The target is muramoyltetrapeptide carboxypeptidase LdcA from the Rhizobium/Agrobacterium group.

Target sequence: MTTQDIVINSRLEEPTSHLTTSGSVTGRLIGGNLDMVATTAGWALPDLRGAILLLEAVNVYRGHVDRQLTLLRKAGHLNGLSGVAVGQFTGFEFDRNFSIIDILREHLDMLGVPVLGGLPLGHGNSPVSALIGAVAELDAKAGTLTIKRSDT

Starting binder, 92 residues: PSEEERELTEEEILRAFDEFLERNVSDPGIKEEYRREVRIFIRNFRLVFGRLPTVKILKRVLRAAKVFVDMGYSPAYFPQKAMLVAIPPDAQ

The two are predicted to dock like this:
Amino acid sequence: MTTQDIVINSRLEEPTSHLTTSGSVTGRLIGGNLDMVATTAGWALPDLRGAILLLEAVNVYRGHVDRQLTLLRKAGHLNGLSGVAVGQFTGFEFDRNFSIIDILREHLDMLGVPVLGGLPLGHGNSPVSALIGAVAELDAKAGTLTIKRSDT
Amino acid sequence: PSEEERELTEEEILRAFDEFLERNVSDPGIKEEYRREVRIFIRNFRLVFGRLPTVKILKRVLRAAKVFVDMGYSPAYFPQKAMLVAIPPDAQ
Repeated sequence: MTTQDIVINSRLEEPTSHLTTSGSVTGRLIGGNLDMVATTAGWALPDLRGAILLLEAVNVYRGHVDRQLTLLRKAGHLNGLSGVAVGQFTGFEFDRNFSIIDILREHLDMLGVPVLGGLPLGHGNSPVSALIGAVAELDAKAGTLTIKRSDT
Repeated sequence: PSEEERELTEEEILRAFDEFLERNVSDPGIKEEYRREVRIFIRNFRLVFGRLPTVKILKRVLRAAKVFVDMGYSPAYFPQKAMLVAIPPDAQ
């Protein structure tokens, strides 16, 4: 092997770090921006069975996140996921009664799979890049998402 | 194996995108941004799959690119969208 894996560490200061559960899984990393995932559903989004779903968002309100995740779930696209990696959810407005983290927790808890939050992926502060389509290892206890690269 | 399954060279992919951009993007600055992002897509696809897109994959990506350009999304999101569309349907 001549290609090094990319290790992405969860950051406690990221609000989504509160979503982290337990367990470890391996799967193809599919997803990214929630709007991009939702708008490809049903015609271009790959089958997510066995995948690690990556979610991040910019310039969203909590109702938008709730609606898009509900649509994905009701359409069956979230069935059979191995895990969820949560990046940066930025641009949402304050709501003293509810938070984006509470909405994410509600939806992600339903899936019953390992969740790793706090990943610096997306459009927040000091982001790093994820490689969509690569095989990844998610370790919620270690707080790492390890992206495997193909040999060349 | 059919022509649809032929792996393209980087030059063929870049040429196809240049033709697409000339037809679909009028702003020279936006066009140049897309040229940079297409190279990121090519690099990322190679890193994930160890090869370049086939003719079939490129056609699918170009159809998605048309929608992407028409919707006015920032070119910066293009590599992510292209990768989502390019992943084979039975990939795990």

All structures and binding effects here are model predictions, not experimental findings.

## Variant 1: A91L

Ala91, in the binder's C-terminal loop, rests against target Arg28. By the model's reckoning, the A91L variant binds far more strongly than the starting design, and it becomes the reference. Leucine keeps that contact and probably covers more of the arginine's nonpolar stem. Elsewhere, binder Leu47, Tyr77 and Leu84 gain contacts with target Arg149, Asn33 and Val37, respectively.

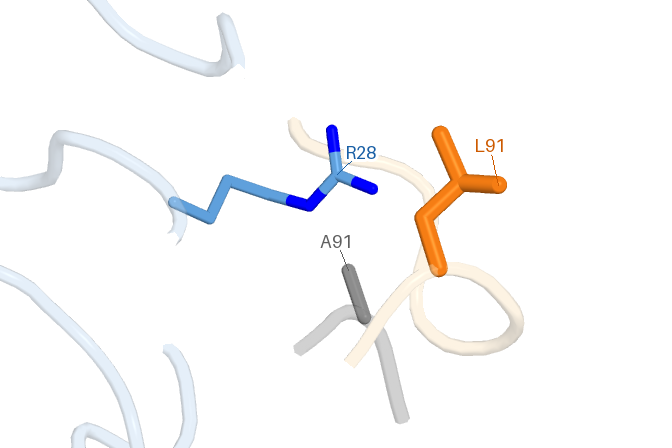
A91L beside target Arg28, with the old side chain gray, the new one orange and target residues blue. Dashes in these pictures mark polar contacts in a single prediction; a bond that most other predictions lack is treated as absent in the text.

## Variant 2: P79A

Pro79, in binder helix 4, only grazes target Ser129. Checked in silico, P79A looks like a downgrade and is dropped. Alanine makes the same faint contact, so the interface offers no explanation.

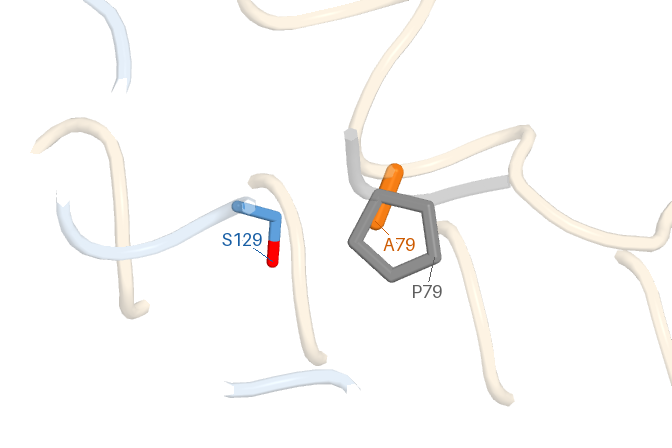
P79A beside target Ser129.

## Variant 3: A64V, Q80F, M83L

Binder Ala64, in helix 3, touches target Trp43. In helix 4, Gln80 hydrogen-bonds to the backbone of target Asn33, and both it and Met83 meet target Ile132. Basically, the trio pushes predicted binding sharply downward. The model cannot place this binder reliably. Phenylalanine cannot make glutamine's hydrogen bond, but any of the changes could be responsible.

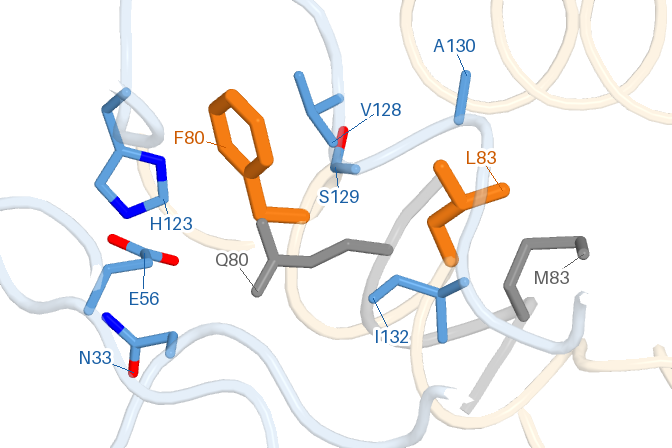
Q80F and M83L near target Asn33, Ser129 and Ile132.

## Variant 4: M83Y

Here binder Met83, the neighbor of target Ile132, changes alone. Following M83Y, the binder is predicted to bind far more weakly. No dependable binding arrangement emerges. A rigid ring with a polar tip may fit poorly where slender, flexible methionine sits.

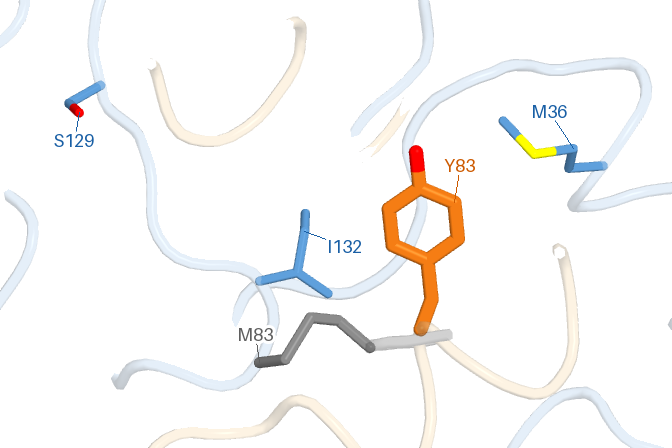
M83Y near target Met36, Ser129 and Ile132.

## Variant 5: L84F

Leu84, in binder helix 4, nestles among target Val37, Leu45 and Pro46. The model rates the L84F variant a far weaker binder than the reference. The ring reaches additional target residues, including Ile30 and Ile132, but binder Asn44, Phe49 and Lys81 each lose an interaction. Its bulk probably disturbs the surrounding fit: touching more residues need not mean fitting better.

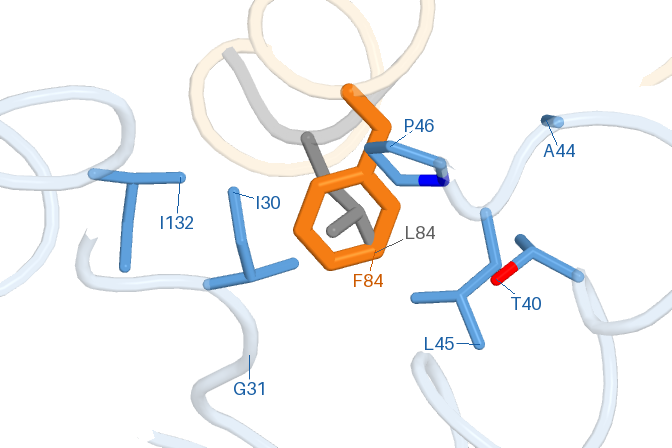
L84F among target Ile30, Leu45, Pro46 and Ile132.

## Variant 6: L47K, M83L

Leu47, in binder helix 2, lies against target Arg149, and Met83 against target Ile132. In silico, the pair looks like a major downgrade. The binder's placement becomes uncertain. Lysine may repel the arginine, although M83L, shared with variant 3, is also suspect.

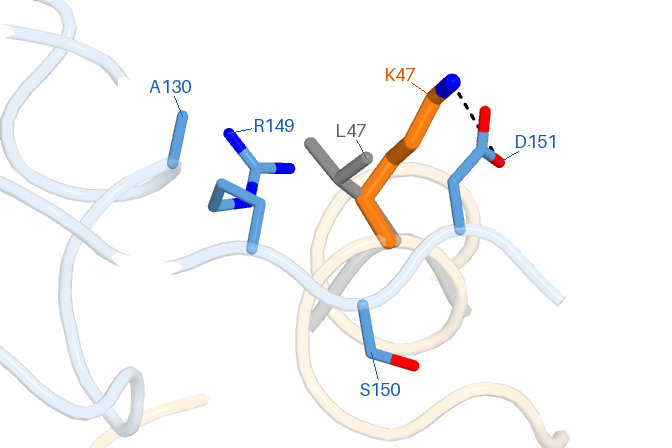
L47K near target Arg149, Ser150 and Asp151.

## Variant 7: N44Q, K81F, I87M

Asn44, in binder helix 2, hydrogen-bonds to target Ser129. Lys81, in helix 4, touches target Met36 and Thr40 and hydrogen-bonds to Thr39 and the Met36 backbone. Binder loop residue Ile87 meets target Ile30 and Gly133. Together, the changes move predicted binding essentially nowhere, and the reference stays. Gln44 keeps its hydrogen bond, Phe81 keeps only the nonpolar contacts, and Met87 also reaches target Pro46. Gains and losses may cancel.

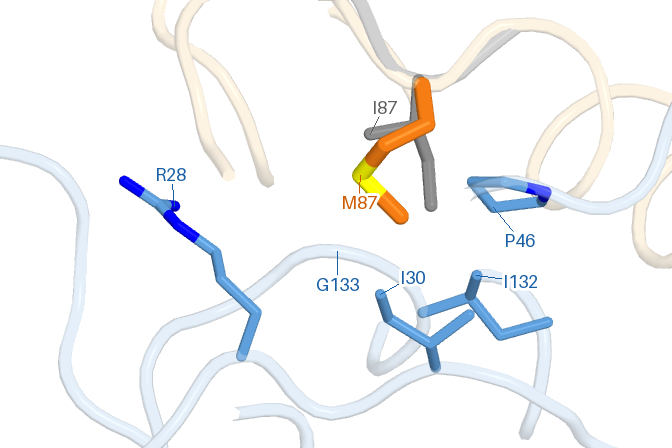
I87M among target Ile30, Pro46 and Gly133.

## Variant 8: F68M, K81F

Phe68, in binder helix 3, shares target Met36 with binder Lys81. Following F68M and K81F, the binder is expected to bind more strongly, and this becomes the reference. Met68 has no lasting target contact, while Phe81 covers target Met36 and Thr40 without lysine's hydrogen bonds. An aromatic ring plausibly suits that methionine, and shrinking residue 68 may make room for it, but neither change is tested alone.

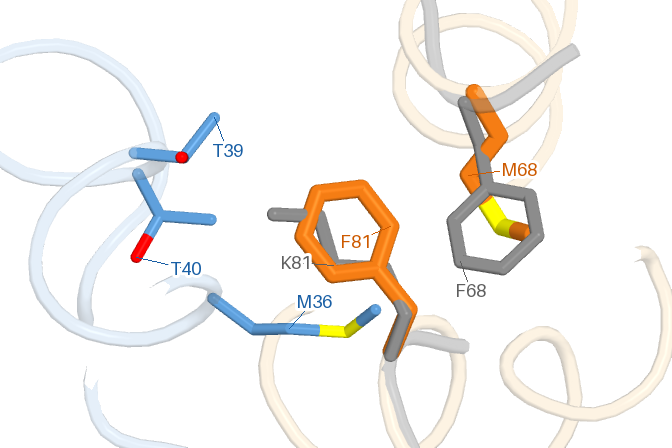
K81F and F68M near target Met36, Thr39 and Thr40.

## Variant 9: P79F, M83Q, I87M

Binder Pro79 skims target Ser129, Met83 touches Ser129 and Ile132, and Ile87 meets Ile30 and Gly133. By the model's reckoning, this variant binds more weakly than the reference. Phe79 reaches target Ala130, Gln83 hydrogen-bonds to the Ile132 backbone, and Met87 moves to Arg28 and Pro46. Binder Asn44 loses its hydrogen bond to target Ser129, suggesting that the new interactions displace useful ones.

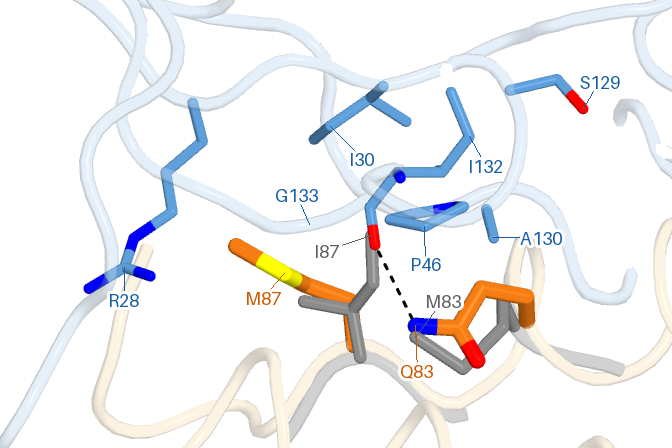
I87M and M83Q near target Arg28, Pro46 and Ile132.

## Variant 10: Y77F, L84R, L91F

Tyr77, in binder helix 4, touches target Met36 and His123. Binder Leu84 fills the site around target Val37 and Leu45, and Leu91 rests on target Arg28. Checked computationally, the set looks like a severe downgrade. No trustworthy complex emerges. Burying a charge at position 84 is a plausible cause, though not an isolated one.

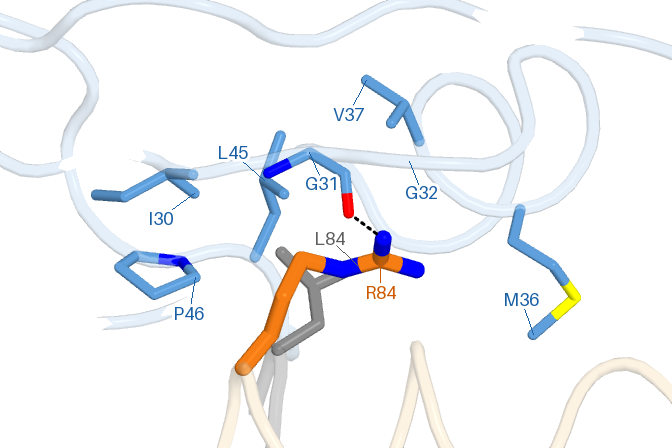
L84R among target Val37, Leu45 and Pro46.

## Variant 11: M71F

Met71, in binder helix 3, contacts target Thr39. M71F leaves predicted binding about where it is and is not kept. The ring only brushes the threonine, so this contact probably contributes little.

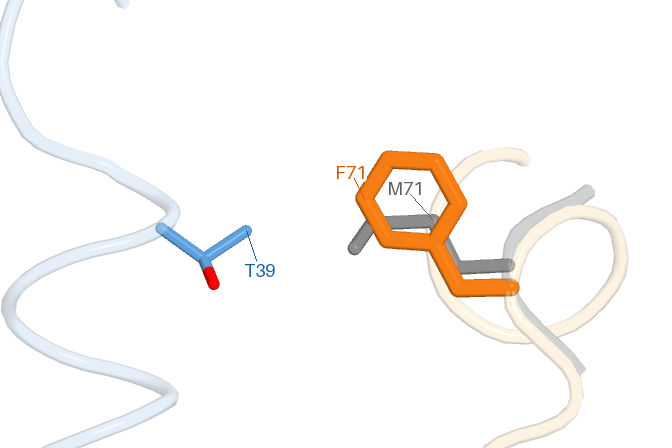
M71F beside target Thr39.

## Variant 12: V48K, A64Q

Val48, in binder helix 2, sits against target Gly133 and Ala134, while Ala64 lightly touches target Trp43. With both changes, the binder is predicted to bind far more weakly. Lys48 hydrogen-bonds to the backbone of target Ala130 and Ile132, and Gln64 makes only glancing contacts. Binder Asn44, Leu47 and Val67 lose contacts, so the longer polar side chains may disrupt a close fit.

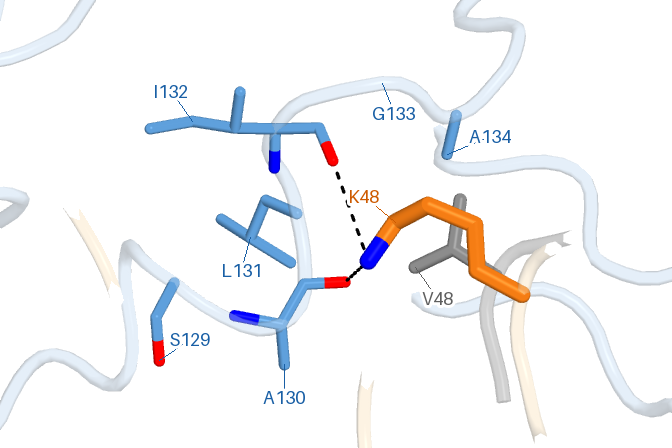
V48K along target residues Ser129 to Ala134.

## Variant 13: R60Y, L84F, I87D

Arg60, in binder helix 3, hydrogen-bonds to the backbone of target Ala44. Binder Leu84 and Ile87 cover the patch around target Leu45 and Ile30. The model judges this variant far weaker than the reference. The binder shifts, Tyr60 and Asp87 disengage, and Phe84 touches only target Ile132. L84F is already costly alone, and aspartate seems ill suited to this nonpolar surface.

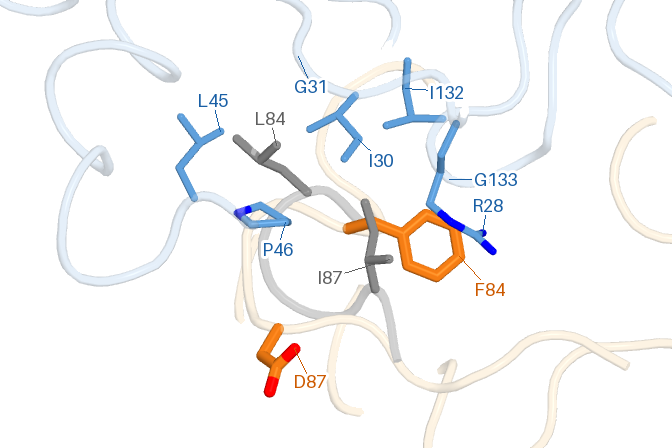
L84F and I87D near target Ile30, Leu45 and Ile132.

## Variant 14: R63Q

Arg63, in binder helix 3, leans on target Trp43. In silico, R63Q looks like a wash, so arginine stays. Glutamine hardly reaches the ring, and binder Gln92 loses its hydrogen bond to the backbone of target Asp47. Neither interaction appears essential.

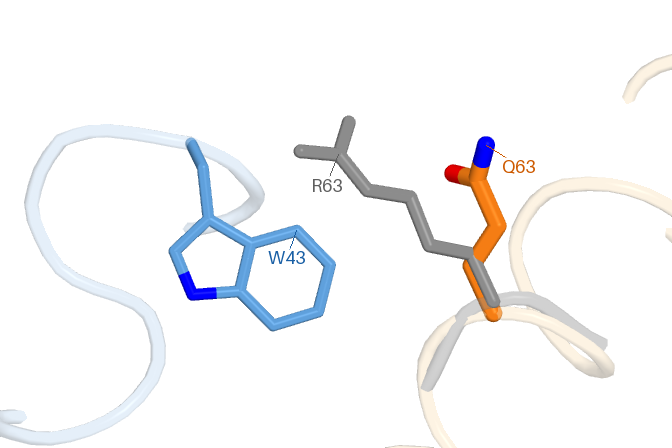
R63Q beside target Trp43.

## Variant 15: A64S, F81L

Binder Ala64 grazes target Trp43, and Phe81 covers target Met36 and Thr40. Basically, the pair pushes computed binding steeply downward. Ser64 remains marginal, Leu81 keeps only Met36, and the binder shifts. The lost ring is a likely cause, although serine may also destabilize its helix.

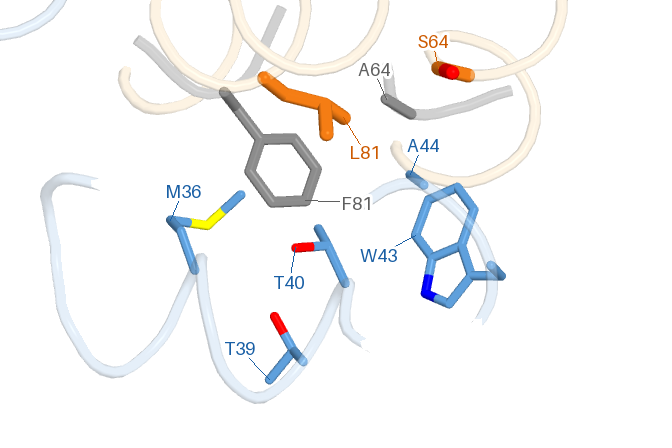
F81L and A64S near target Met36, Thr40 and Trp43.

## Variant 16: F49L, Q80Y, M83Q

Phe49, in binder helix 2, touches target Gly133. Binder Gln80 bonds to the backbone of target Asn33 and, like Met83, meets target Ile132. Following these changes, the binder is expected to bind far more weakly. Leu49 loses contact, Tyr80 bonds to the backbone of target Asn125 instead, and Gln83 bonds to that of Ser129 and Ile132. These bonds apparently cannot offset the loss of the original fit.

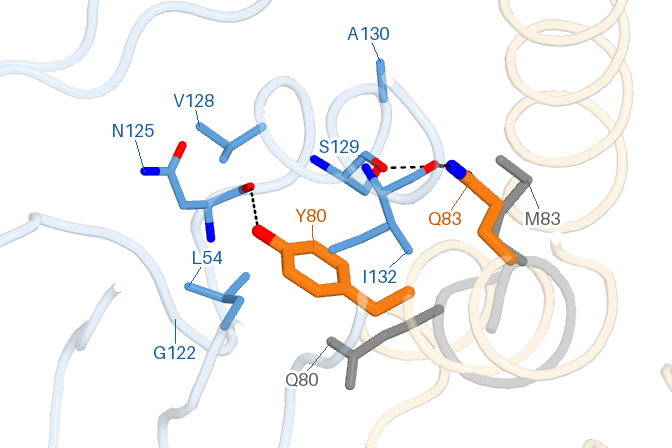
Q80Y and M83Q near target Asn125, Ser129 and Ile132.

## Variant 17: M83V, Q92I

Binder Met83 spans target Ser129 and Ile132. The terminal Gln92 touches target Pro46 and hydrogen-bonds to the Asp47 backbone. By the model's reckoning, this variant is a far weaker binder. Val83 keeps only Ile132, and Ile92 touches Asp47 without bonding. Variant 14 tolerates losing that bond, which points tentatively to the shorter, helix-disfavoring valine.

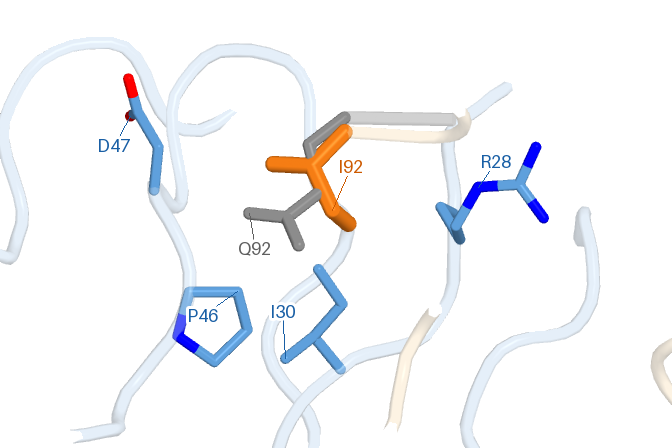
Q92I near target Pro46 and Asp47.

## Variant 18: R43E, P79A, P89E

Binder Arg43, in helix 2, and Pro89, in the terminal loop, have no persistent target contacts, and Pro79 skims target Ser129. Checked in silico, the combination looks like an upgrade and becomes the reference. Neither glutamate engages the target and Ala79 remains marginal, so contacts do not explain the gain. Since P79A alone is unfavorable in variant 2, the glutamates may help through overall charge or conformation.

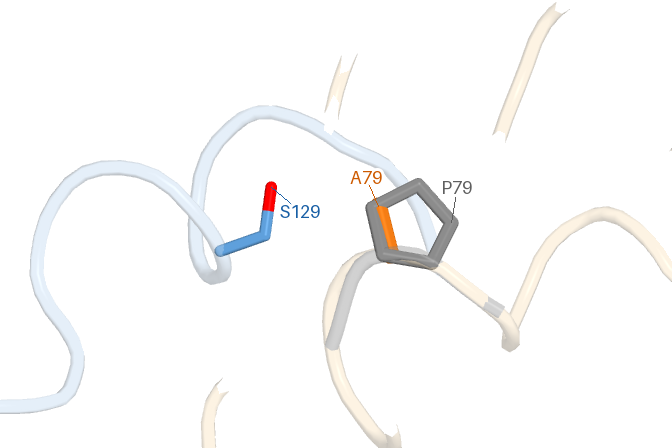
P79A beside target Ser129.

## What the predictions favor

The best design is variant 18, which carries R43E, F68M, P79A, K81F, P89E and A91L. It has a confidently modelled interface and is predicted to bind far more strongly than the starting design.

Final sequence: PSEEERELTEEEILRAFDEFLERNVSDPGIKEEYRREVRIFIENFRLVFGRLPTVKILKRVLRAAKVMVDMGYSPAYFAQFAMLVAIPEDLQ

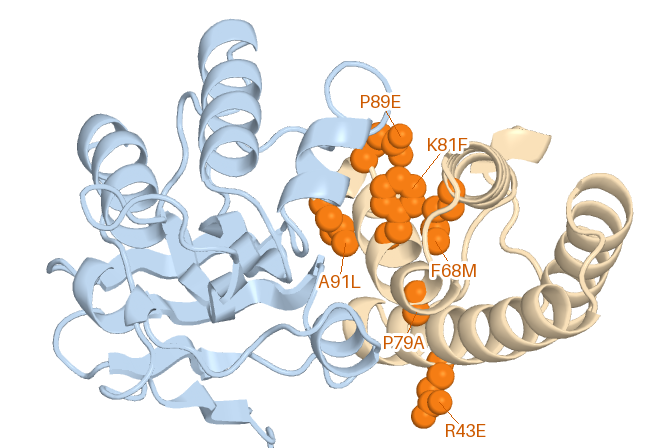
The final complex, with the target pale blue, the binder pale orange and side chains that differ from the start as orange spheres.

The predictions favor a closely fitted, largely nonpolar face centered on binder helix 4. Leucine at 84 suits the site formed by target Val37, Leu45 and Pro46, and flexible methionine at 83 suits target Ile132. Phenylalanine at 81, paired with methionine at 68, is favored over target Met36 and Thr40. Leucine at 91, against target Arg28, gives the clearest single gain.

Around this core, the favored designs keep binder Gln80 and Asn44 hydrogen-bonded to target Asn33 and Ser129, with nonpolar side chains at binder positions 47, 48, 49 and 87. Binder positions 63 and 71 tolerate the changes tried.

The predictions argue against aromatic rings at 83 and 84. With less certainty, because the changes come in groups, they also disfavor other replacements for Met83, rings at 80, and charges at 47, 48, 84 or 87. Extra contacts or hydrogen bonds seem to offer little when they disturb the existing fit.